Fitting a nanobody to a Bendigovirus minor tail protein

How does a binder take hold of a surface that is partly oily and partly charged? This site on the minor tail protein of an unclassified Bendigovirus mixes aromatic rings, aspartates and histidines across strands and loops. Covering a ring sheds water at little cost, whereas covering a polar group usually means supplying it with a new partner.

The target sequence, possibly one domain of the protein: MTTTIRDAHAIRTALMNAYKPEINALKEALSARQAEGTEWTVTLELVAHGPAHSGVWDSHIQAKADNGEYIWFGNTMDGDLATSASDETGWIAAWYADDGECQLFTDPGSAYDTITKALDALV

The starting nanobody: QVQLVESGGGLVQSGDSLRLSCTASGRGFDKYILGWYRQAPGKRRELVADIKSGGSTKYADSVKGRFTISRDNTKDTVYLQMNSLKPEDTAVYYCNAFSPELQRFYWGKGTQVTVSS

Structure prediction before any mutation:
């Protein structure tokens, strides 16, 4: 990877700051479900898109359960996080089992106006 | 990178049939969840049908019994057979692919279907 660790860290920090309200809302919605023994960790995830030296990153907000299942969230038609208002199309989510198989995803044509509504659509 | 190219749209009469095709470029087609969406003017883009890598299908209620989605992994192609077409089926139809490994949706540019009474 030709992108430095500092570059990736700066991008993650900027996105975490931009999406702090959504991350916090998701944490609150998931904490109400922990009474049945499932713990969720919410992170901002970056995945290199294209050649490693390109500096292009896909991004998701991800909730990972202690049993290995996870859900990612994005708010563009492609499923990543928008970096400008013109790219926002509403929230979508995809749920994965602990073996990495996608079990369910929200219809990208029916995207939701909040991240927690996208979460609720998977239940 | 995946590119999707739709074909088969056109102008037809009520009651006619059309078959849409969508060919994907790139690797991993057999693992994609593939779908057809449609958008009429002034309306939201809606799911018409999807098909999972294992072959299970889902349809919008408005098209059940009339439309059939299928895939051919040897040709990297997904199809939508549309029978008994109605004027309310008029829309731009978009091919969609979801890559579970890349965690990303891909969209075609769409093909117009117009059904006259």
């Amino acid at each position: 990877m030709t992108t430095t660790i500092r570059d990736a860290h700066a991008i993650r920090t900027a996105l975490m700051n931009a999406y702090k309200p959504e991350i916090n809302a998701l944490k609150e919605a998931l904490s109400a479900r922990q009474a049945e023994g499932t713990e969720w960790t919410v992170t901002l995830e970056l995945v290199a898109h294209g050649p490693a030296h390109s500096g292009v990153w896909d991004s998701h907000i991800q909730a990972k359960a202690d049993n290995g299942e996870y859900i990612w969230f994005g708010n563009t038609m492609d499923g990543d996080l928008a970096t400008s208002a013109s790219d926002e199309t509403g929230w979508i989510a995809a749920w994965y089992a602990d073996d990495g198989e996608c079990q369910l995803f929200t219809d990208p044509g029916s995207a939701y106006d909040t991240i927690t509504k996208a979460l609720d659509a998977l239940v | 990178q995946v590119q999707l190219v739709e074909s088969g749209g056109g102008l037809v009469q009520s009651g006619d049939s059309l078959r849409l095709s969508c060919t994907a470029s790139g690797r991993g087609f057999d693992k994609y969840i593939l779908g057809w969406y449609r958008q009429a003017p002034g309306k939201r883009r809606e799911l018409v049908a999807d098909i999972k890598s294992g072959g299970s299908t889902k349809y919008a209620d408005s098209v059940k019994g009339r439309f059939t989605i299928s895939r051919d992994n040897t040709k990297d192609t997904v199809y939508l057979q549309m029978n008994s077409l109605k004027p309310e089926d008029t829309a731009v139809y978009y091919c969609n692919a979801f890559s579970p490994e890349l965690q990303r949706f891909y969209w075609g540019k769409g093909t117009q279907v117009t059904v006259s009474s």

Every structure here is a computed model, and every verdict on binding is likewise a calculation rather than a measurement. Numbering runs sequentially along each chain, not by an antibody scheme. Swaps are always in the binder, and each variant is built on and compared with the template, the best design so far.

What happens with P100K/R104N, a pair of swaps in CDR3? P100 packs on target C102 and makes a backbone hydrogen bond to target Y96, while R104 lies against the target's H49 and D78 and forms salt bridges with its D58 and D78. Predicted binding is greatly reduced, and no reliable complex emerges. Losing the salt bridges is a plausible cause, but the two swaps cannot be judged separately.

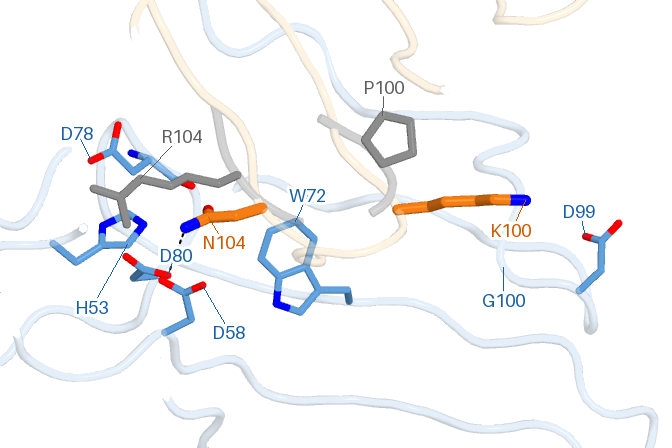
P100K/R104N near target D58, W72 and D78, with old side chains gray, new ones orange and target residues blue. These views use one predicted model apiece and draw its polar contacts as dashes; the text follows the consensus of the predictions, so the two can differ.

What about P100E, which puts an acid in place of the proline lying against target C102? The swap is predicted to be beneficial, and it enters the template. E100 keeps the proline's contacts and adds a hydrogen bond to the backbone of target C102, which may explain the gain. Elsewhere, binder Q103 gains packing on target Y96, while binder Y37 and F105 lose theirs on target D107 and W72, respectively.

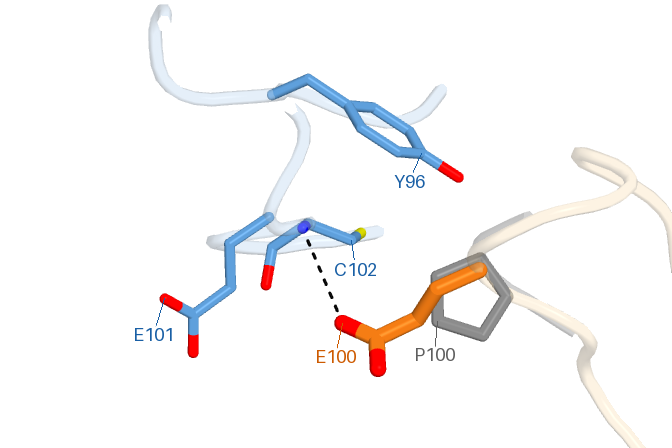
P100E beside target Y96, E101 and C102.

How does F98Y fare, adding a hydroxyl to a CDR3 ring that rests on the target's W72, C102 and F105? It is computed to be strongly unfavorable. The model cannot place this variant with confidence, so we can only infer that the largely nonpolar patch offers the hydroxyl no room or no partner.

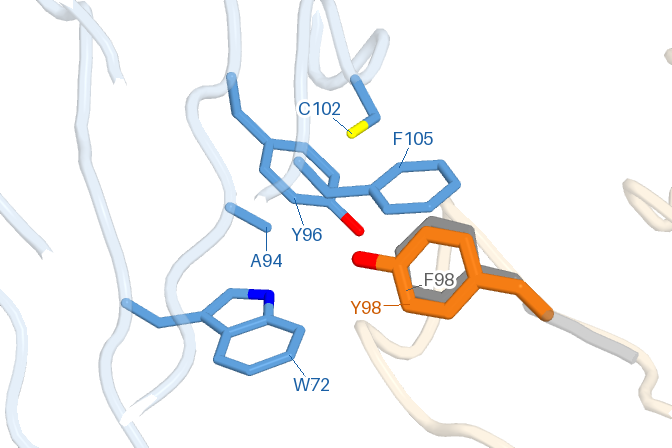
F98Y laid onto the template's pose, near target W72, C102 and F105.

And F98R, which offers those same target residues a long, charged side chain? This variant is a much poorer predicted binder, again without a trustworthy pose. Arginine can stack on aromatic rings, but its charge is costly to shield from water. Together with the tyrosine, it suggests that this spot dislikes polar groups.

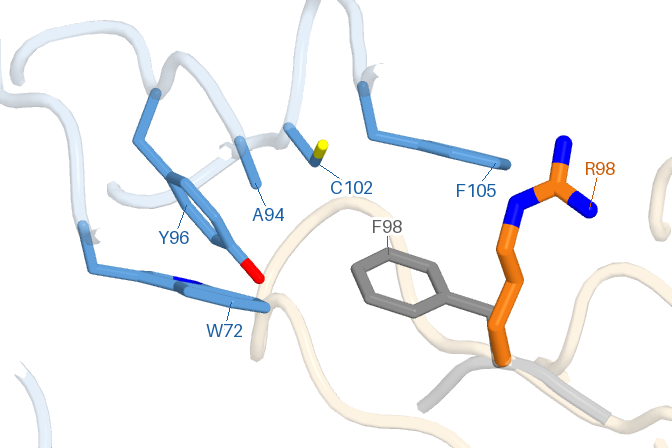
F98R overlaid on the template's pose, with target W72, Y96 and F105.

What does F105E do in CDR3? The binder's F105 nestles among the target's D78, I92, F105 and P108, and its backbone hydrogen bonds to that of target D78. The swap is predicted to be highly deleterious, leaving no dependable model of the complex. Glutamate probably forfeits the ring's hydrophobic packing while bringing a negative charge close to an aspartate.

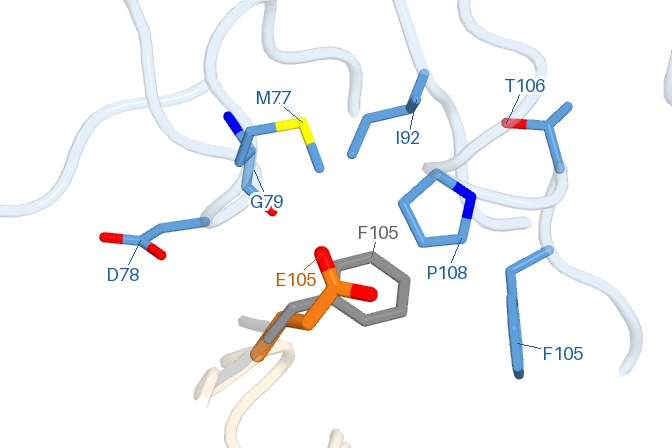
F105E set onto the template's pose, among target D78, I92, F105 and P108.

Where does R104T lead? The arginine hydrogen bonds to target H49, packs there and on target D78, and pairs its charge with target D58 and D78. Predicted binding is sharply reduced, and the pose becomes uncertain. Threonine is probably too short to reach these partners. Since a swap at 104 alone can do this much, the earlier double variant tells us little about lysine at 100.

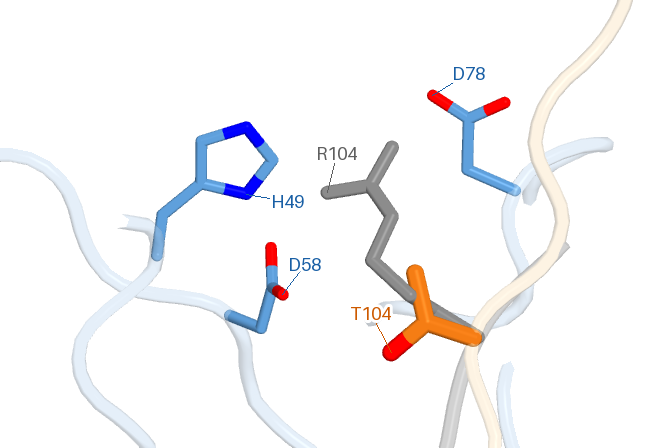
R104T placed on the template's pose, facing target H49, D58 and D78.

What follows from Q103M, a CDR3 swap from amide to thioether? Q103 hydrogen bonds to target Y70, packs on target W72 and Y96, and bonds through its backbone to target H60. The variant is a far better predicted binder and becomes the template. M103 keeps the backbone bond and now lies against the target's H60, W72, F73, I92, A93 and A94. A flexible, nonpolar chain seems to suit this mostly hydrophobic strand surface. That apparently outweighs losing the Y70 bond, binder Y37's bond to target D107, and binder F98's packing on target W72 and C102.

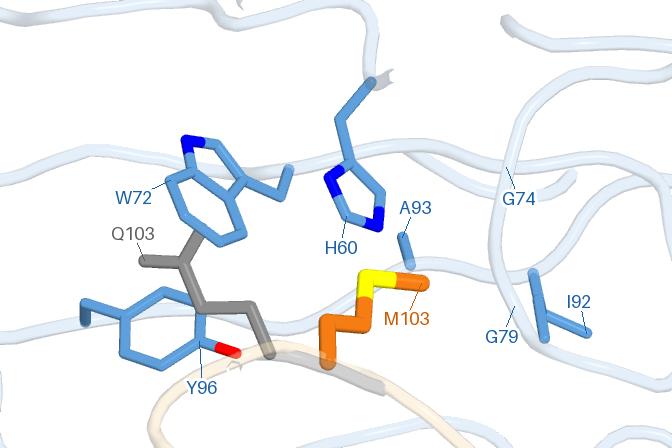
Q103M with target H60, W72, I92 and A93.

How does R104H compare, now that the arginine packs on target H49 and D78 and makes its salt bridge with target D58? The swap is computed to be favorable and is carried forward. H104 packs on all of these residues and hydrogen bonds to D58. A salt bridge is evidently not required in the model. What may matter is reaching this polar cluster with a flat group that donates a hydrogen bond, as arginine and histidine can and threonine probably cannot.

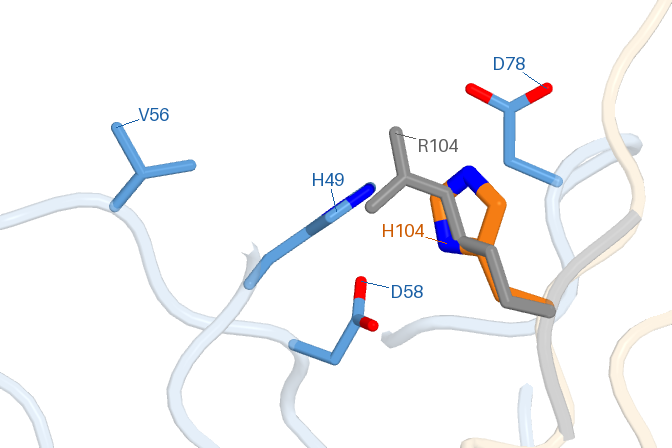
R104H among target H49, D58 and D78.

Does G54N matter, at a CDR2 glycine with no lasting hold on the target? Predicted binding is essentially unchanged. The asparagine finds no steady partner either, so the template keeps its glycine.

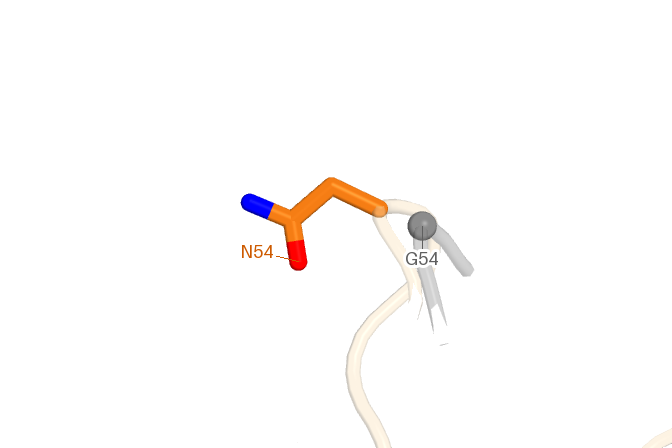
G54N, with no target residue near enough to draw.

What of K31L, which makes a CDR1 lysine hydrophobic where it has no stable target contact? This is predicted to be neutral and is not kept. The leucine also stays clear of the target, so it presumably has nothing to bury itself against. Binder L47 picks up packing on target D107, to no evident effect.

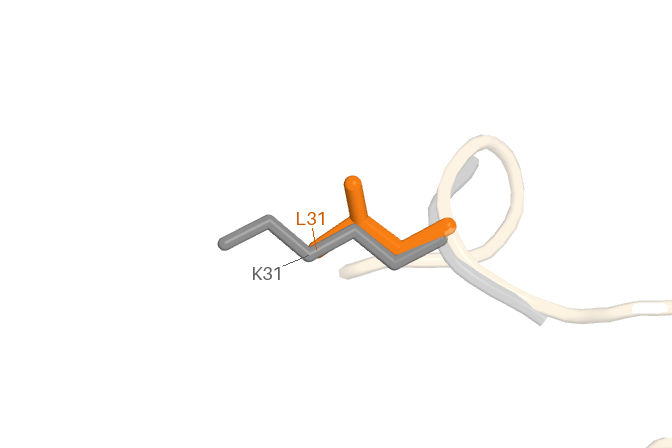
K31L, with no target residue in drawing range.

How about S53R, adding length and charge to a CDR2 serine that does not engage the target? The variant is about as good a predicted binder as the template, which stays as it is. Although the target is acidic, R53 settles on no partner.

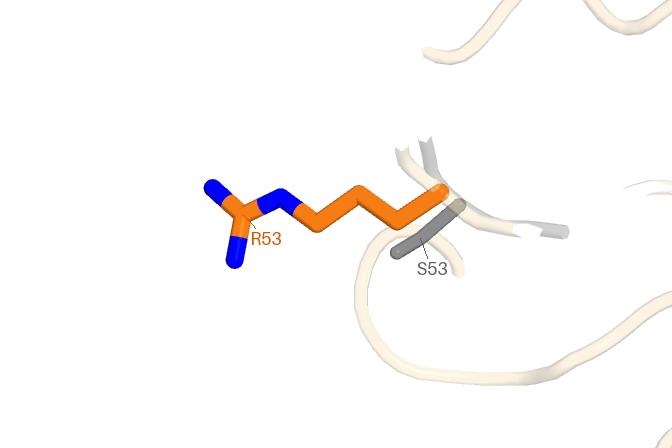
S53R, too far from the target for any of its residues to be shown.

What comes of K52R, exchanging one base for another at a CDR2 position without steady contact? The computed effect is neutral, and the lysine stays. R52 just grazes target F105, apparently too lightly to count.

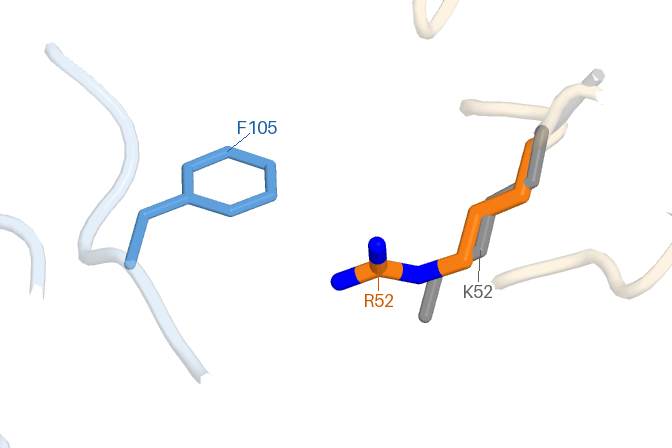
K52R near target F105.

What does F98P bring, given that F98 now packs only on target F105? Predicted binding is severely reduced, and no convincing pose is found. Proline removes the aromatic ring and constrains the backbone, and either could upset CDR3. With tyrosine and arginine also faring badly, the phenylalanine seems to matter more than its modest contact suggests, perhaps by supporting the loop's shape.

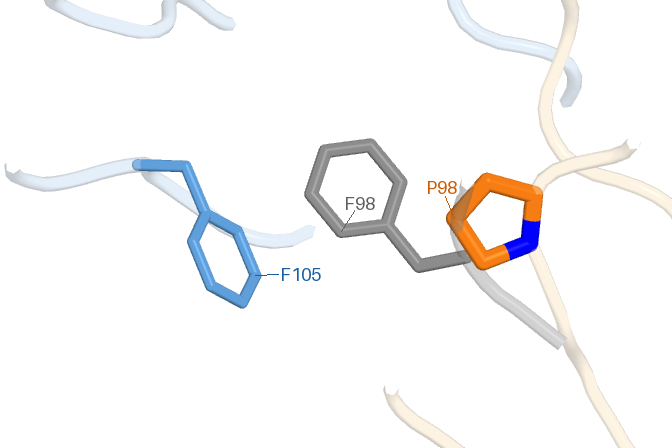
F98P superposed on the template's pose, beside target F105.

How does E101Q behave, removing the charge from a CDR3 glutamate that only brushes target W72? The swap is predicted to be neutral, so it is left behind. Glutamine touches W72 just as lightly, suggesting that charge matters little at this fringe. Binder L47 again gains packing on target D107.

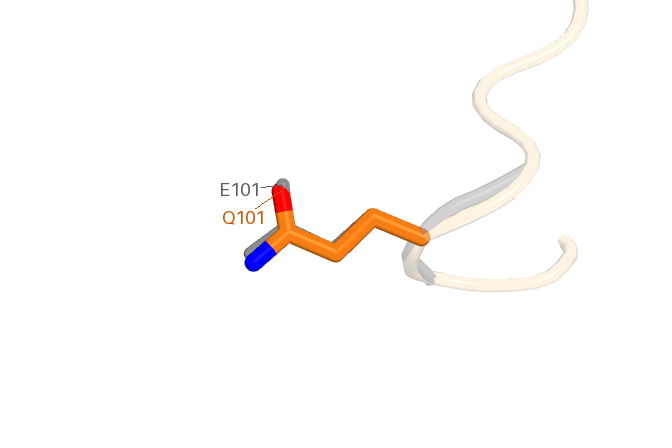
E101Q, with no target residue close enough to include.

What happens when I33V/K52R changes CDR1 and CDR2 together? I33 packs on target F105, while K52 has no steady partner. Predicted binding is improved, and both swaps join the template. V33 and R52 now both lie against target F105; binder L47 also meets target D107, and binder F105 meets target G79. Perhaps the smaller valine lets the arginine approach the ring. K52R alone was neutral, so the valine seems to be needed, but whether it would suffice by itself is untested.

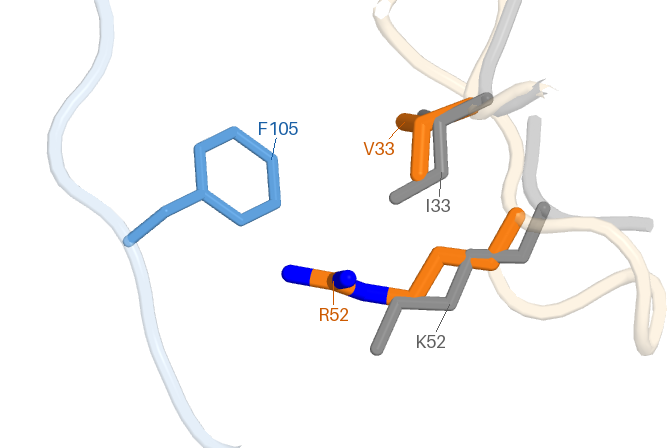
I33V/K52R around target F105.

And R52M/F105Y? R52 rests on target F105, while the binder's own F105 packs on the target's D78, G79, I92, F105 and P108. The pair is computed to be very unfavorable. M52 still touches target F105. Y105 keeps the backbone bond to target D78 and adds a hydrogen bond to the backbone of target T106, but loses contact with target G79 and F105. Binder L47 also leaves target D107. The hydroxyl may pull the ring from its hydrophobic seat, though the methionine could equally be responsible. A new hydrogen bond does not guarantee a predicted gain.

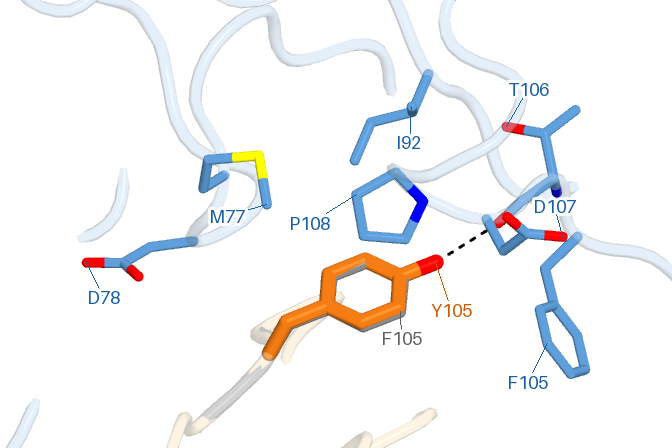
The F105Y swap with target D78, I92, F105, T106 and P108.

What does G54N do on the present template, where the neighboring position 52 has changed but the glycine still has no steady contact? Once more, predicted binding is about the same. N54 remains unengaged, and the swap is not adopted.

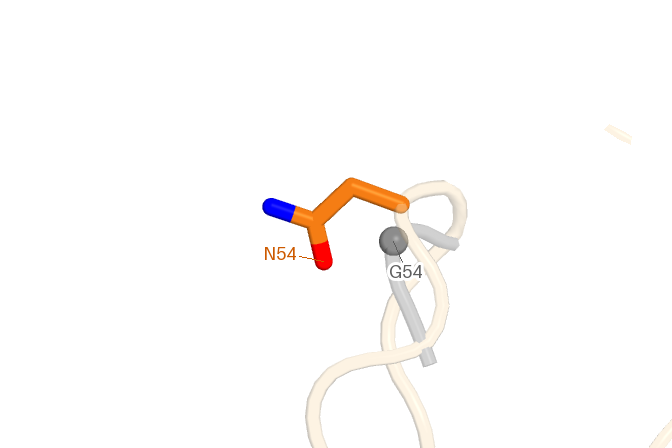
G54N on this template, with no target residue close enough to appear.

The best design overall carries I33V/K52R/P100E/Q103M/R104H. It is a far better predicted binder than the start, and its interface is modelled with confidence.

Its sequence: QVQLVESGGGLVQSGDSLRLSCTASGRGFDKYVLGWYRQAPGKRRELVADIRSGGSTKYADSVKGRFTISRDNTKDTVYLQMNSLKPEDTAVYYCNAFSEELMHFYWGKGTQVTVSS

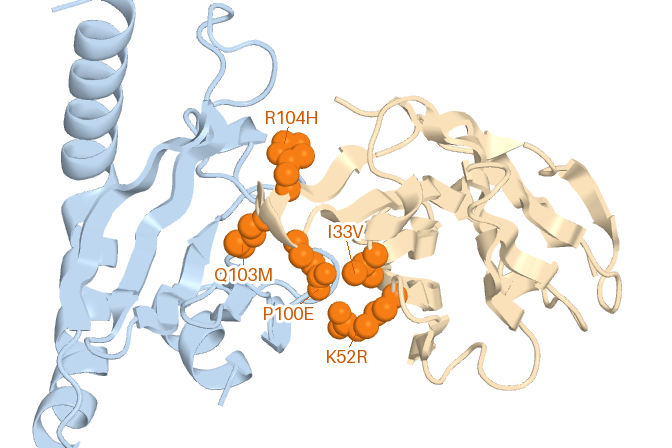
The final complex, with the target pale blue, the binder pale orange and the changed side chains as orange spheres.

So what does this target want? The predictions favor an interface carried by CDR3. Binder position 103 does best with flexible, nonpolar methionine against the target's W72, F73 and I92, and 105 with phenylalanine between the target's I92, F105 and P108. Position 104 favors a hydrogen bond donor that reaches target D58, with histidine ahead of arginine. Glutamate is preferred to proline at 100, although its added hydrogen bond does not persist in the final model. Binder F98, V33 and R52 gather on target F105, while framework residues Y37, R45, L47 and W107, never varied here, cover the target's loops at M77, D107 and P108.

The predictions argue against tyrosine, arginine or proline at binder position 98, an acid at 105 and a short side chain such as threonine at 104, as well as the R52M/F105Y pair. At binder positions 31, 53, 54 and 101, which have little or no contact with the target, the swaps tried leave predicted binding where it was.